Nanobody variants against the FeS assembly protein IscX

The surface of the FeS assembly protein IscX covered by the nanobody (VHH) in this study consisted of an N-terminal loop and the helices beside it. The loop carried a phenylalanine and two consecutive prolines, while the helices displayed a methionine and a tyrosine among several acidic residues. Every structure and outcome described here was computed, and none was measured.

Target sequence: MNHFEPPIKWSDHEDIAMALYEKFGDDFSEAKIYRIRFTELLEWVLSLPNFEGTREQSTEGHLEQIQAKWVYEWRDNQ

Starting nanobody sequence: EVQLVESGGGVVQPGGSLRLSCAASGFPLSSYNTYWYRQAAGIERELIASILRSGRIYYVDSVKGRFTISRDNSENTMYLQMNSLRAEDTGLYYCARKVFIPAGRGRGVGVAYDYWGQGTLVTVSS

Predicted starting complex, target first:
């Protein structure tokens, strides 16, 4: 138990996207990120260790923003 | 090379104030999640405050309302203004950034934190 990360919520789209990029790295390119099914993306967000939102709070708008921010994160690290 | 250097610690009476600095080199602070941690003797380091790349600021409950984290991008320096200091705030204060280390195509992905320097000591004592 070396560190604690700040909690994140559904509205913290950029923070979620950074966590997803950290987890998946170059395994997901821009095109692949856009093709992720929202049901899979939802499960990946819910599985982030510092995520405090619930499944019931999710929306397509949140998932769309997260996906877009994840593409930006991938681009910025190429 | 990436470096973070903490300064501004000292001895102060309860109720006093100190401002800590974390000077960064080798990267722009505004591009990373950055954190203040503290470590009291015999205890694991604990997160106390952060300022994220998104601009979101987080404080643990024990410092909320007393500490203020800020960042000066032109100086590439992060600050922790500590007011209403208490004896339990005594400890070694560190700044850190979260770094993502891509392993390249087809490799696993690494996450690391950069803890730099020896920290800056804050002693709250009458």
């Amino acid at each position: 138990m070396n560190h604690f990360e700040p909690p994140i919520k559904w509205s913290d789209h950029e923070d979620i996207a950074m966590a997803l990029y950290e987890k998946f790295g170059d395994d997901f390119s821009e095109a692949k990120i856009y093709r992720i099914r929202f049901t899979e993306l939802l499960e990946w967000v819910l599985s982030l260790p510092n995520f405090e939102g619930t499944r019931e709070q999710s929306t397509e708008g949140h998932l769309e923003q997260i996906q877009a921010k994840w593409v930006y994160e991938w681009r910025d690290n190429q | 090379e990436v470096q973070l250097v903490e300064s501004g610690g000292g001895v102060v009476q309860p109720g006093g104030s100190l401002r800590l600095s974390c000077a960064a080199s080798g990267f722009p602070l505004s591009s990373y999640n950055t954190y203040w941690y503290r470590q009291a003797a015999g205890i694991e380091r604990e997160l106390i405050a952060s300022i994220l790349r998104s601009g979101r600021i987080y404080y643990v409950d024990s410092v909320k309302g007393r500490f203020t984290i800020s960042r000066d991008n032109s100086e590439n320096t992060m600050y922790l203004q500590m007011n209403s200091l208490r004896a339990e705030d005594t400890g070694l204060y560190y700044c850190a950034r979260k770094v993502f280390i891509p392993a390249g195509r087809g490799r696993g992905v690494g996450v690391a934190y950069d803890y730099w320097g020896q920290g800056t000591l804050v002693t709250v004592s009458s």

Residues were numbered sequentially along each chain, not by an antibody scheme. Each step made one or more replacements in the parent sequence, meaning the best nanobody up to that point. The replacements lay in its three complementarity-determining regions, CDR1, CDR2 and CDR3. The starting nanobody could not be placed on the target with confidence, so its contacts were unknown.

1. R56Y, in CDR2, was inferior to the starting sequence by the score. It exchanged a flexible, positively charged side chain for a neutral aromatic one. Losing a positive charge may have been unfavorable against so acidic a target, but neither nanobody had a reliable pose in which to check this. R56 was retained.

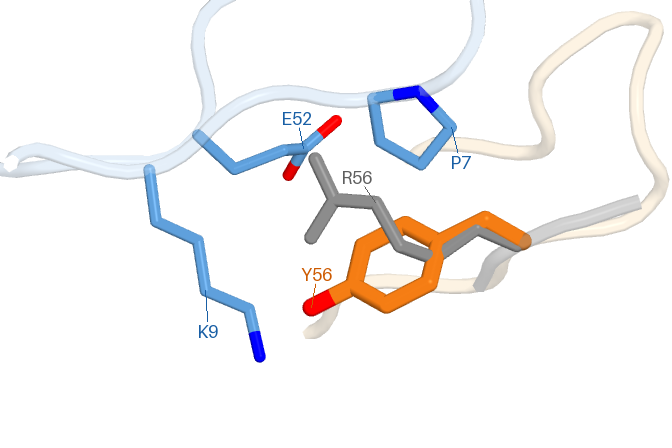
R56Y near target P7, K9 and E52, with the old binder overlaid on the new pose; close-ups show the old side chain in gray, the new one in orange and target residues in blue. Throughout, dashed lines are the polar contacts of just the one model drawn; the text follows the consensus of the predictions, so the two can differ.

2. With S50Y+V109S, predicted affinity decreased. A small serine in CDR2 became a bulky tyrosine, and a hydrophobic valine in CDR3 became polar. The binding mode remained uncertain, and the effects of the two replacements could not be separated. Both were discarded.

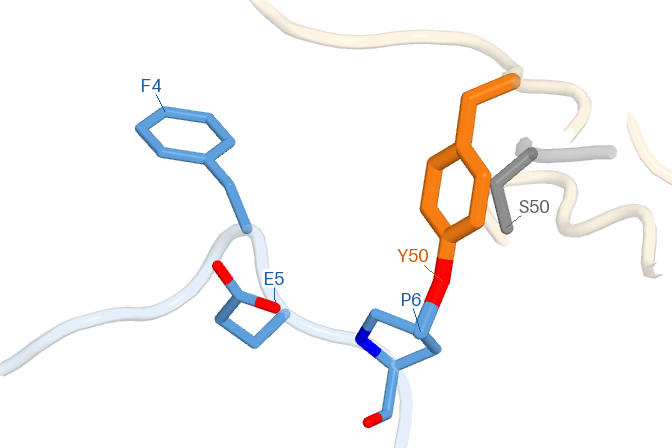
S50Y beside target F4, E5 and P6.

3. Y58M+V109Q made the nanobody less likely to bind, by the model. The pair removed an aromatic ring from CDR2 and put an amide into CDR3. Like step 2, it took away V109, but a second change accompanied that loss each time, and no dependable contacts were available to locate the cause. The parent sequence stayed as it was.

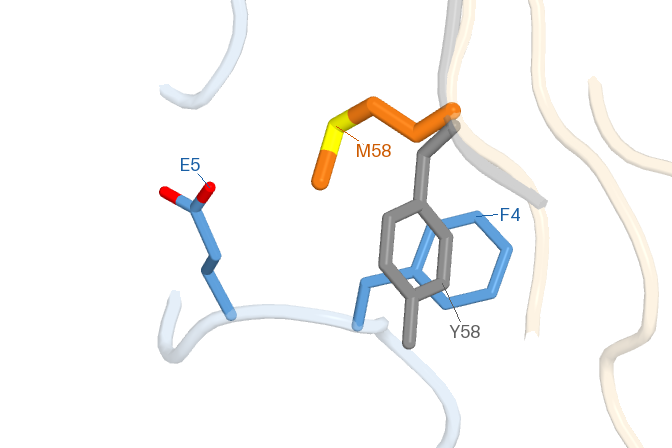
Y58M with target F4 and E5, the old binder overlaid on the new pose.

4. L52H was expected to reduce affinity and was not kept. Histidine offered a polar ring where leucine had provided an aliphatic surface in CDR2. The position may have preferred a hydrophobic side chain, although the complex was too uncertain to show why.

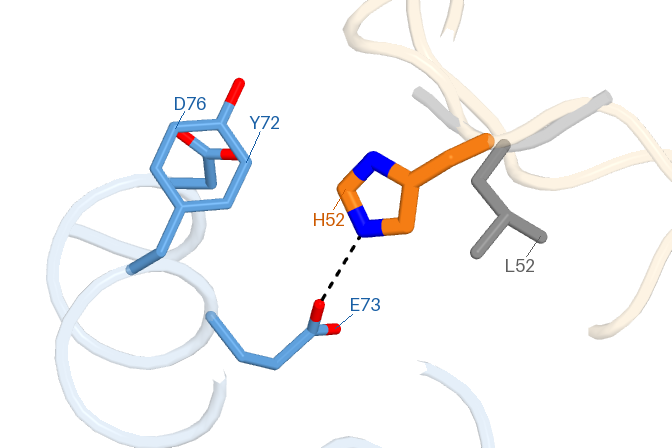
L52H with target Y72, E73 and D76, the old binder overlaid on the new pose.

5. S54R, also in CDR2, was predicted to be damaging. An added positive charge might have seemed a good match for an acidic target, but arginine is also far longer than serine. Without a trustworthy pose, poor fit was only a possible explanation. Serine remained.

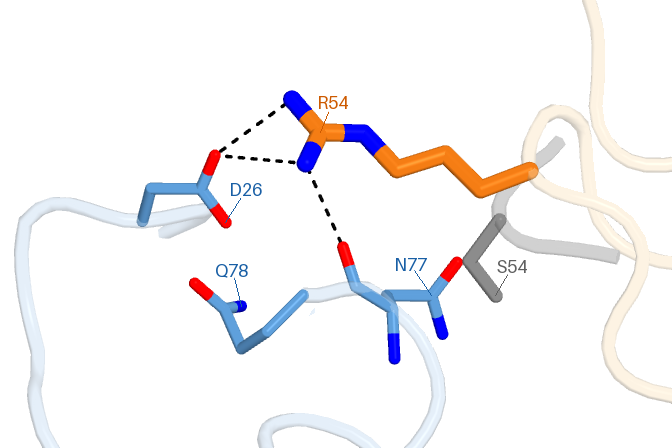
S54R with target D26, N77 and Q78, the old binder overlaid on the new pose.

6. K98I lowered predicted affinity. At the base of CDR3, a branched hydrocarbon took the place of a long side chain ending in a charged amine. As in step 1, the result was consistent with a useful positive charge having been lost, though no contact could yet be assigned to it. The parent sequence kept K98.

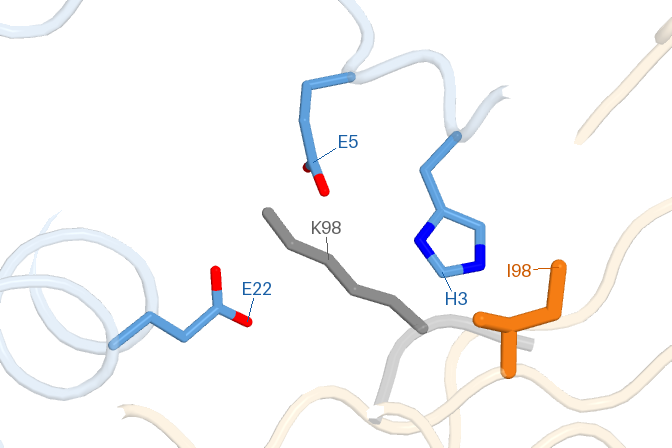
K98I near target H3, E5 and E22.

7. R53F gave a variant that was inferior by the score and was set aside. Phenylalanine preserved bulk at this CDR2 position but could not form arginine's salt bridges or side-chain hydrogen bonds. That explanation rested on chemistry alone, because the nanobody's placement was still unresolved.

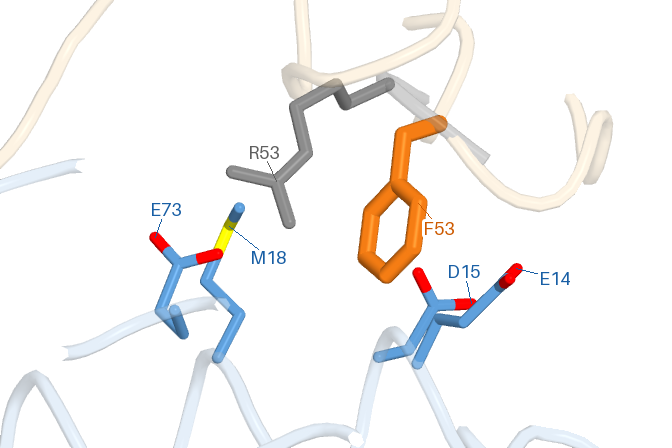
R53F among target E14, D15, M18 and E73.

8. S54R+V111Y was less likely to bind than the parent sequence, by the model. Adding a large aromatic residue to CDR3 thus failed to rescue the arginine of step 5. The model gave no reliable interface to explain the result, and neither replacement was adopted.

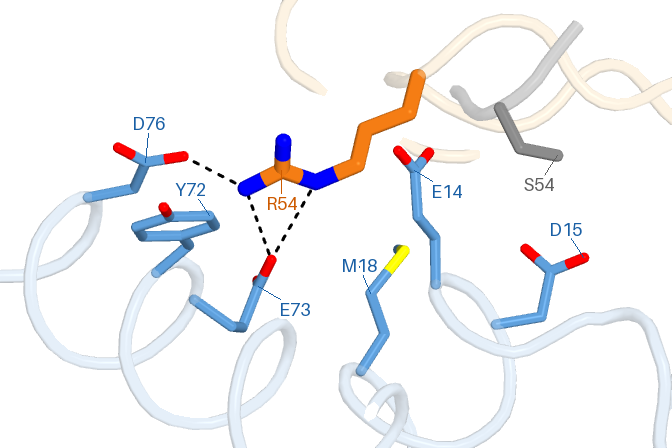
S54R with target E14, D15, M18, Y72, E73 and D76.

9. Y35N, in CDR1, increased predicted affinity. The nanobody now took up a confident pose, although N35 itself made no consistent contact with the target. The benefit was therefore probably indirect: removing a large ring may have allowed the surrounding surface to settle against IscX. This variant became the parent sequence.

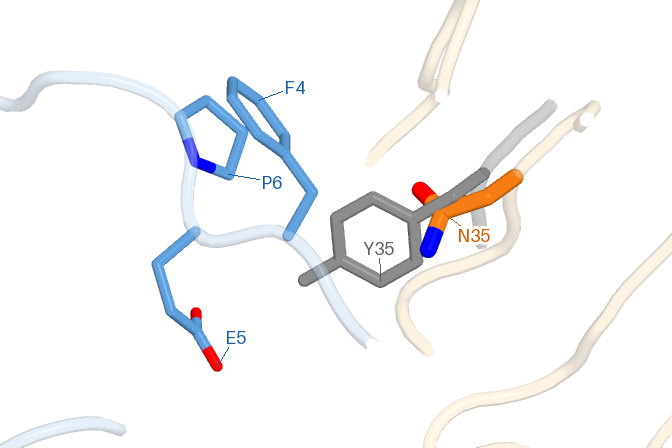
Y35N near target F4, E5 and P6.

10. N35L was predicted to be damaging. Asparagine had no stable target contact to lose, yet with leucine the pose became uncertain again. Since both leucine and tyrosine fared worse than asparagine, position 35 appeared to favor a compact, polar side chain. N35 was retained.

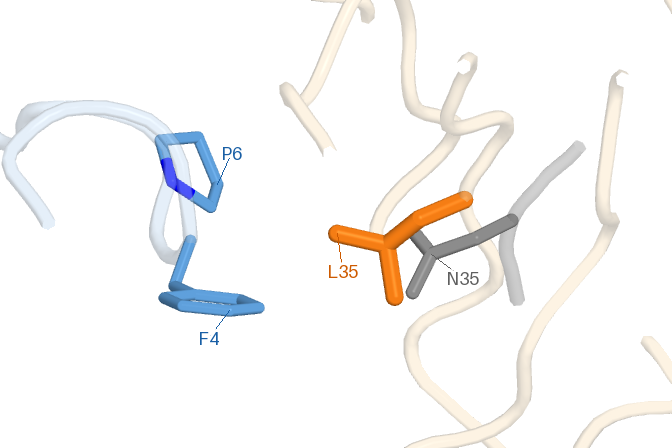
N35L beside target F4 and P6.

11. With S50V, in CDR2, predicted affinity fell. S50 had lightly brushed target F4 and P6, whereas the valine variant could not be placed reliably. A branched, nonpolar side chain may have crowded the target loop, a reading also compatible with the tyrosine tried in step 2. The parent sequence was unchanged.

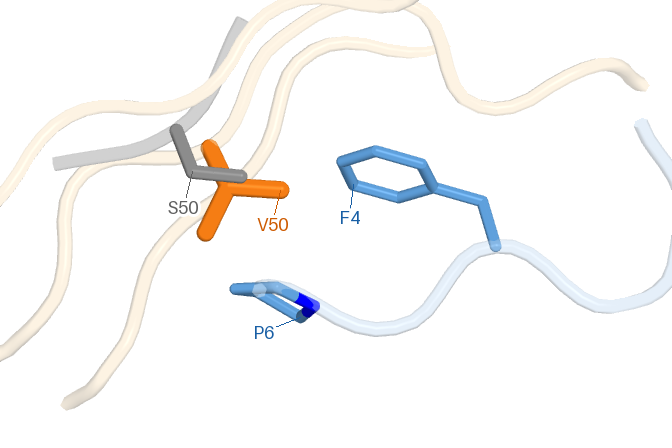
S50V beside target F4 and P6.

12. N35Y+G106R+A112V+D114L was superior by the score. In CDR1, the restored Y35 formed a hydrogen bond to target E5. In CDR3, A112 had only grazed target H3, while the larger V112 packed against target E22. D114 had made glancing contact with target N2 and H3, and neither L114 nor R106 found a lasting partner. The backbone hydrogen bonds from binder G106 to target D27 and from binder A103 to target D26 were lost. The new packing, or a more positive net charge facing an acidic protein, may have outweighed those losses, but no single replacement could be credited. All four were carried forward.

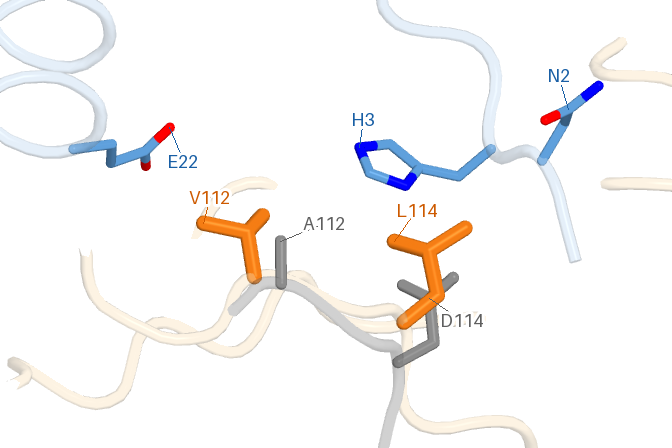
A112V+D114L with target N2, H3 and E22.

13. G108P+V109G was predicted to be tolerated, with essentially no change from the parent sequence. G108 had skimmed target K23 and D27, and P108 made no persistent contact. Position 109 engaged the target with neither residue. This part of CDR3 seemed to contribute little to the interface, even though proline restricts a backbone and glycine loosens it. The pair was not adopted.

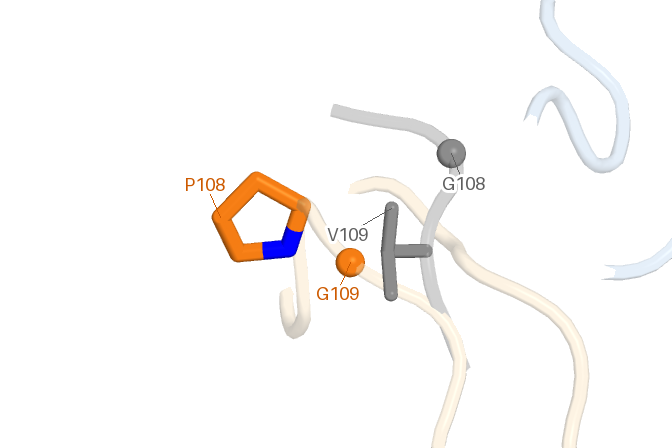
G108P+V109G, with the old binder overlaid on the new pose and no target residue near enough to be drawn.

14. Y35N, made this time alongside the CDR3 inherited from step 12, was expected to enhance affinity. The hydrogen bond from Y35 to target E5 disappeared, and N35 only just reached target F4, but binder framework residue L47 now packed against target E5. The smaller side chain may have permitted a closer fit that was worth more than the hydrogen bond. The result also suggested that the gain in step 12 had come from among its CDR3 replacements. N35 rejoined the parent sequence.

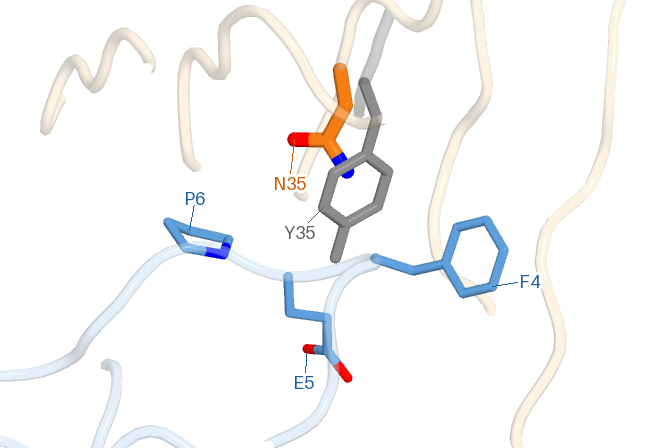
Y35N with target F4, E5 and P6.

15. N35L+R53F+R56Q+K98A caused a large decrease in predicted affinity. In the parent sequence, R53 had formed salt bridges with target E14 and E73 and lain against target M18. Binder R56 had formed salt bridges with target D12 and D15 and a hydrogen bond to the backbone of target P7, despite the like charge of target K9 nearby. Binder K98 had paired with target E5 and E22. The variant lacked all three positive charges, as well as the asparagine next to target F4, and it had no dependable pose. The loss could not be apportioned, but these contacts offered a plausible explanation for steps 1, 6 and 7, in which the same basic residues had been replaced singly. The variant was discarded.

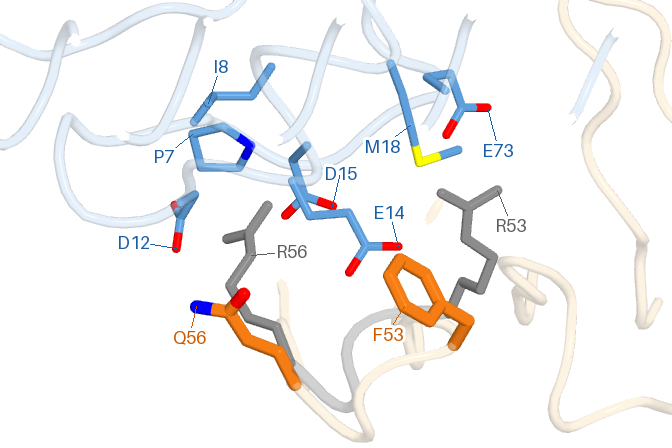
R53F+R56Q with target P7, I8, D12, E14, D15, M18 and E73, the variant overlaid on the earlier design's pose.

16. Y58R+G104Y was far less likely to bind, by the model. Y58 had rested against target P6 and P7, while G104 in CDR3 had made no regular contact, and after the change the pose was uncertain. Aromatic rings pack well against proline, so arginine may have been a poor substitute. Tyrosine might equally have disturbed a loop conformation that needed glycine. Neither replacement was kept.

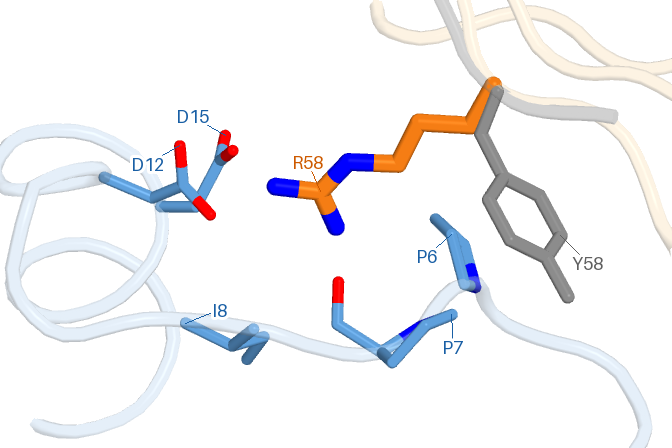
Y58R with target P6, P7, I8, D12 and D15, the variant overlaid on the earlier design's pose.

17. S54K was predicted to be severely damaging. S54 had packed against target E14, whereas K54 lay against target M18 and formed a salt bridge with target D76 in a shifted pose. Binder N35 gained a hydrogen bond to the backbone of target F4, and binder S50 gained packing with target P6. However, binder L52 lost its packing with that proline, and binder R53 lost its salt bridge to target E14. Together with the arginine of steps 5 and 8, this suggested that a long basic side chain fitted poorly here, even when it found an acidic partner. The parent sequence kept S54.

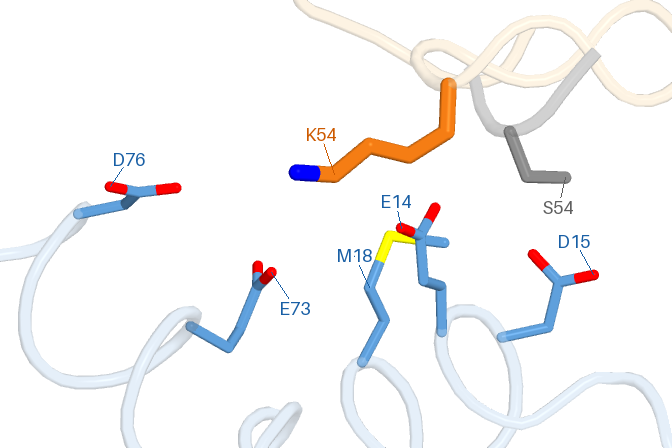
S54K among target E14, D15, M18, E73 and D76.

18. N33F+L114M was predicted to be advantageous. In CDR1, N33 had made only marginal contact with target M18, while F33 packed against target E5 and P6. In CDR3, L114 had by now come to rest on target F4, and M114 did not maintain that contact. Elsewhere, binder S50, L52 and R53 gained packing with target P6, D15 and E14, respectively. Target E14 lost its salt bridge with binder R53 and its packing with binder S54, and binder R56 no longer packed against target D12. The new ring may have filled space beside the target loop, although this step did not isolate its effect. Both replacements entered the parent sequence.

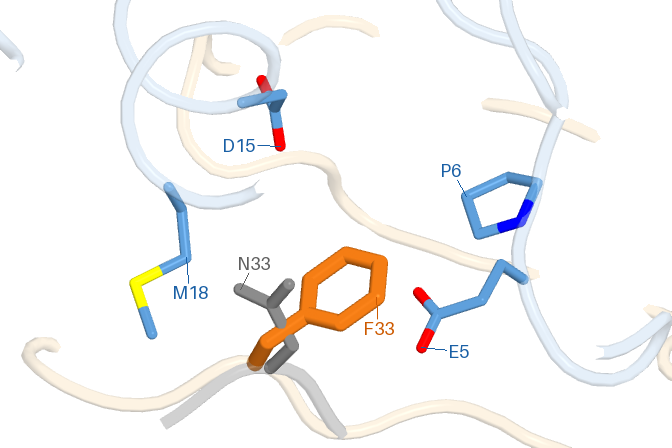
N33F with target E5, P6, D15 and M18.

19. F33N+G108P was inferior by the score. The ring's packing against target E5 and P6 gave way to faint contacts between N33 and target D15 and M18, while position 108 had no firm contact before or after. Binder R53 regained its salt bridge to target E14, and binder R56 packed against target D12 and paired with target D15. In exchange, binder L52 and R53 lost their packing with target D15, and the R53 backbone lost its hydrogen bond to it. Because G108P had been tolerated as part of step 13, removal of F33 was the likelier cause. The parent sequence was retained.

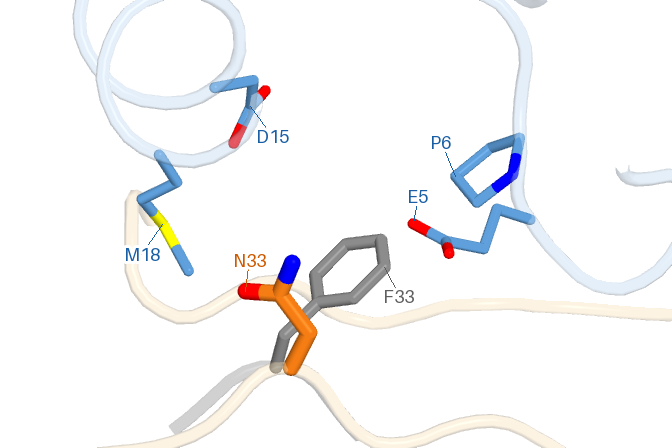
F33N with target E5, P6, D15 and M18.

The best design overall was the product of step 18, which differed from the starting nanobody by N33F+Y35N+G106R+A112V+D114M. It was far superior to the start by the score, and its interface was predicted with confidence.

Final nanobody sequence: EVQLVESGGGVVQPGGSLRLSCAASGFPLSSYFTNWYRQAAGIERELIASILRSGRIYYVDSVKGRFTISRDNSENTMYLQMNSLRAEDTGLYYCARKVFIPAGRRRGVGVVYMYWGQGTLVTVSS

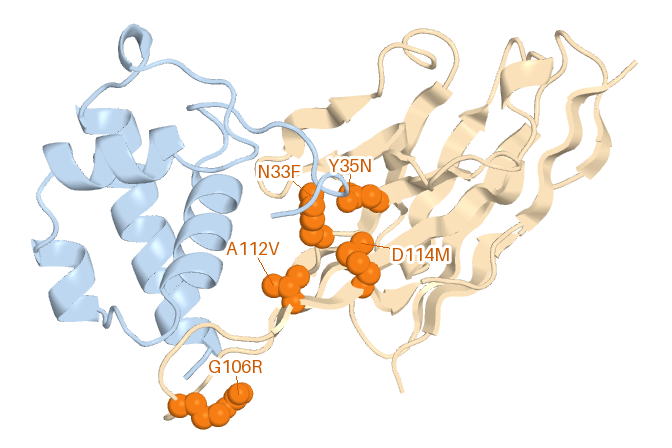
The whole final complex, with IscX in pale blue, the nanobody in pale orange and the side chains that differ from the start as orange spheres.

Against the target's N-terminal loop, the predictions favored aromatic and aliphatic side chains. Binder F33 and L47 covered target E5 and P6, binder L52 met target P6, D12 and D15, and binder Y58 lay on target P6 and P7. The nanobody's framework residues Y37 and W116 packed against target F4, with Y37 also hydrogen-bonding to its backbone. Among these larger groups, small polar residues were preferred at binder positions 35 and 50.

Against the acidic residues, the predictions favored positive charges at particular sites. In the final design, binder K98 formed salt bridges with target E5 and E22, binder R56 paired with target D12, and binder R53 lay across target E14, D15 and M18. Binder position 54 was best served by serine, which hydrogen-bonded to target D12 and, through its backbone, to target D15. CDR3 extended the interface, with F100 on target M18, Y21 and E22, P102 on target Y21 and N77, and the G104 backbone bonded to target D26, although none of these was varied alone.

The predictions disfavored removing the basic side chains at binder positions 53, 56 and 98, placing tyrosine or leucine at 35, enlarging S50, putting histidine at 52, and introducing lysine or arginine at 54. Variants that lost the ring at 33 or 58 also fared worse, though always with a second replacement present. An extra salt bridge or hydrogen bond was not enough to raise predicted affinity when it came at the expense of the surrounding packing.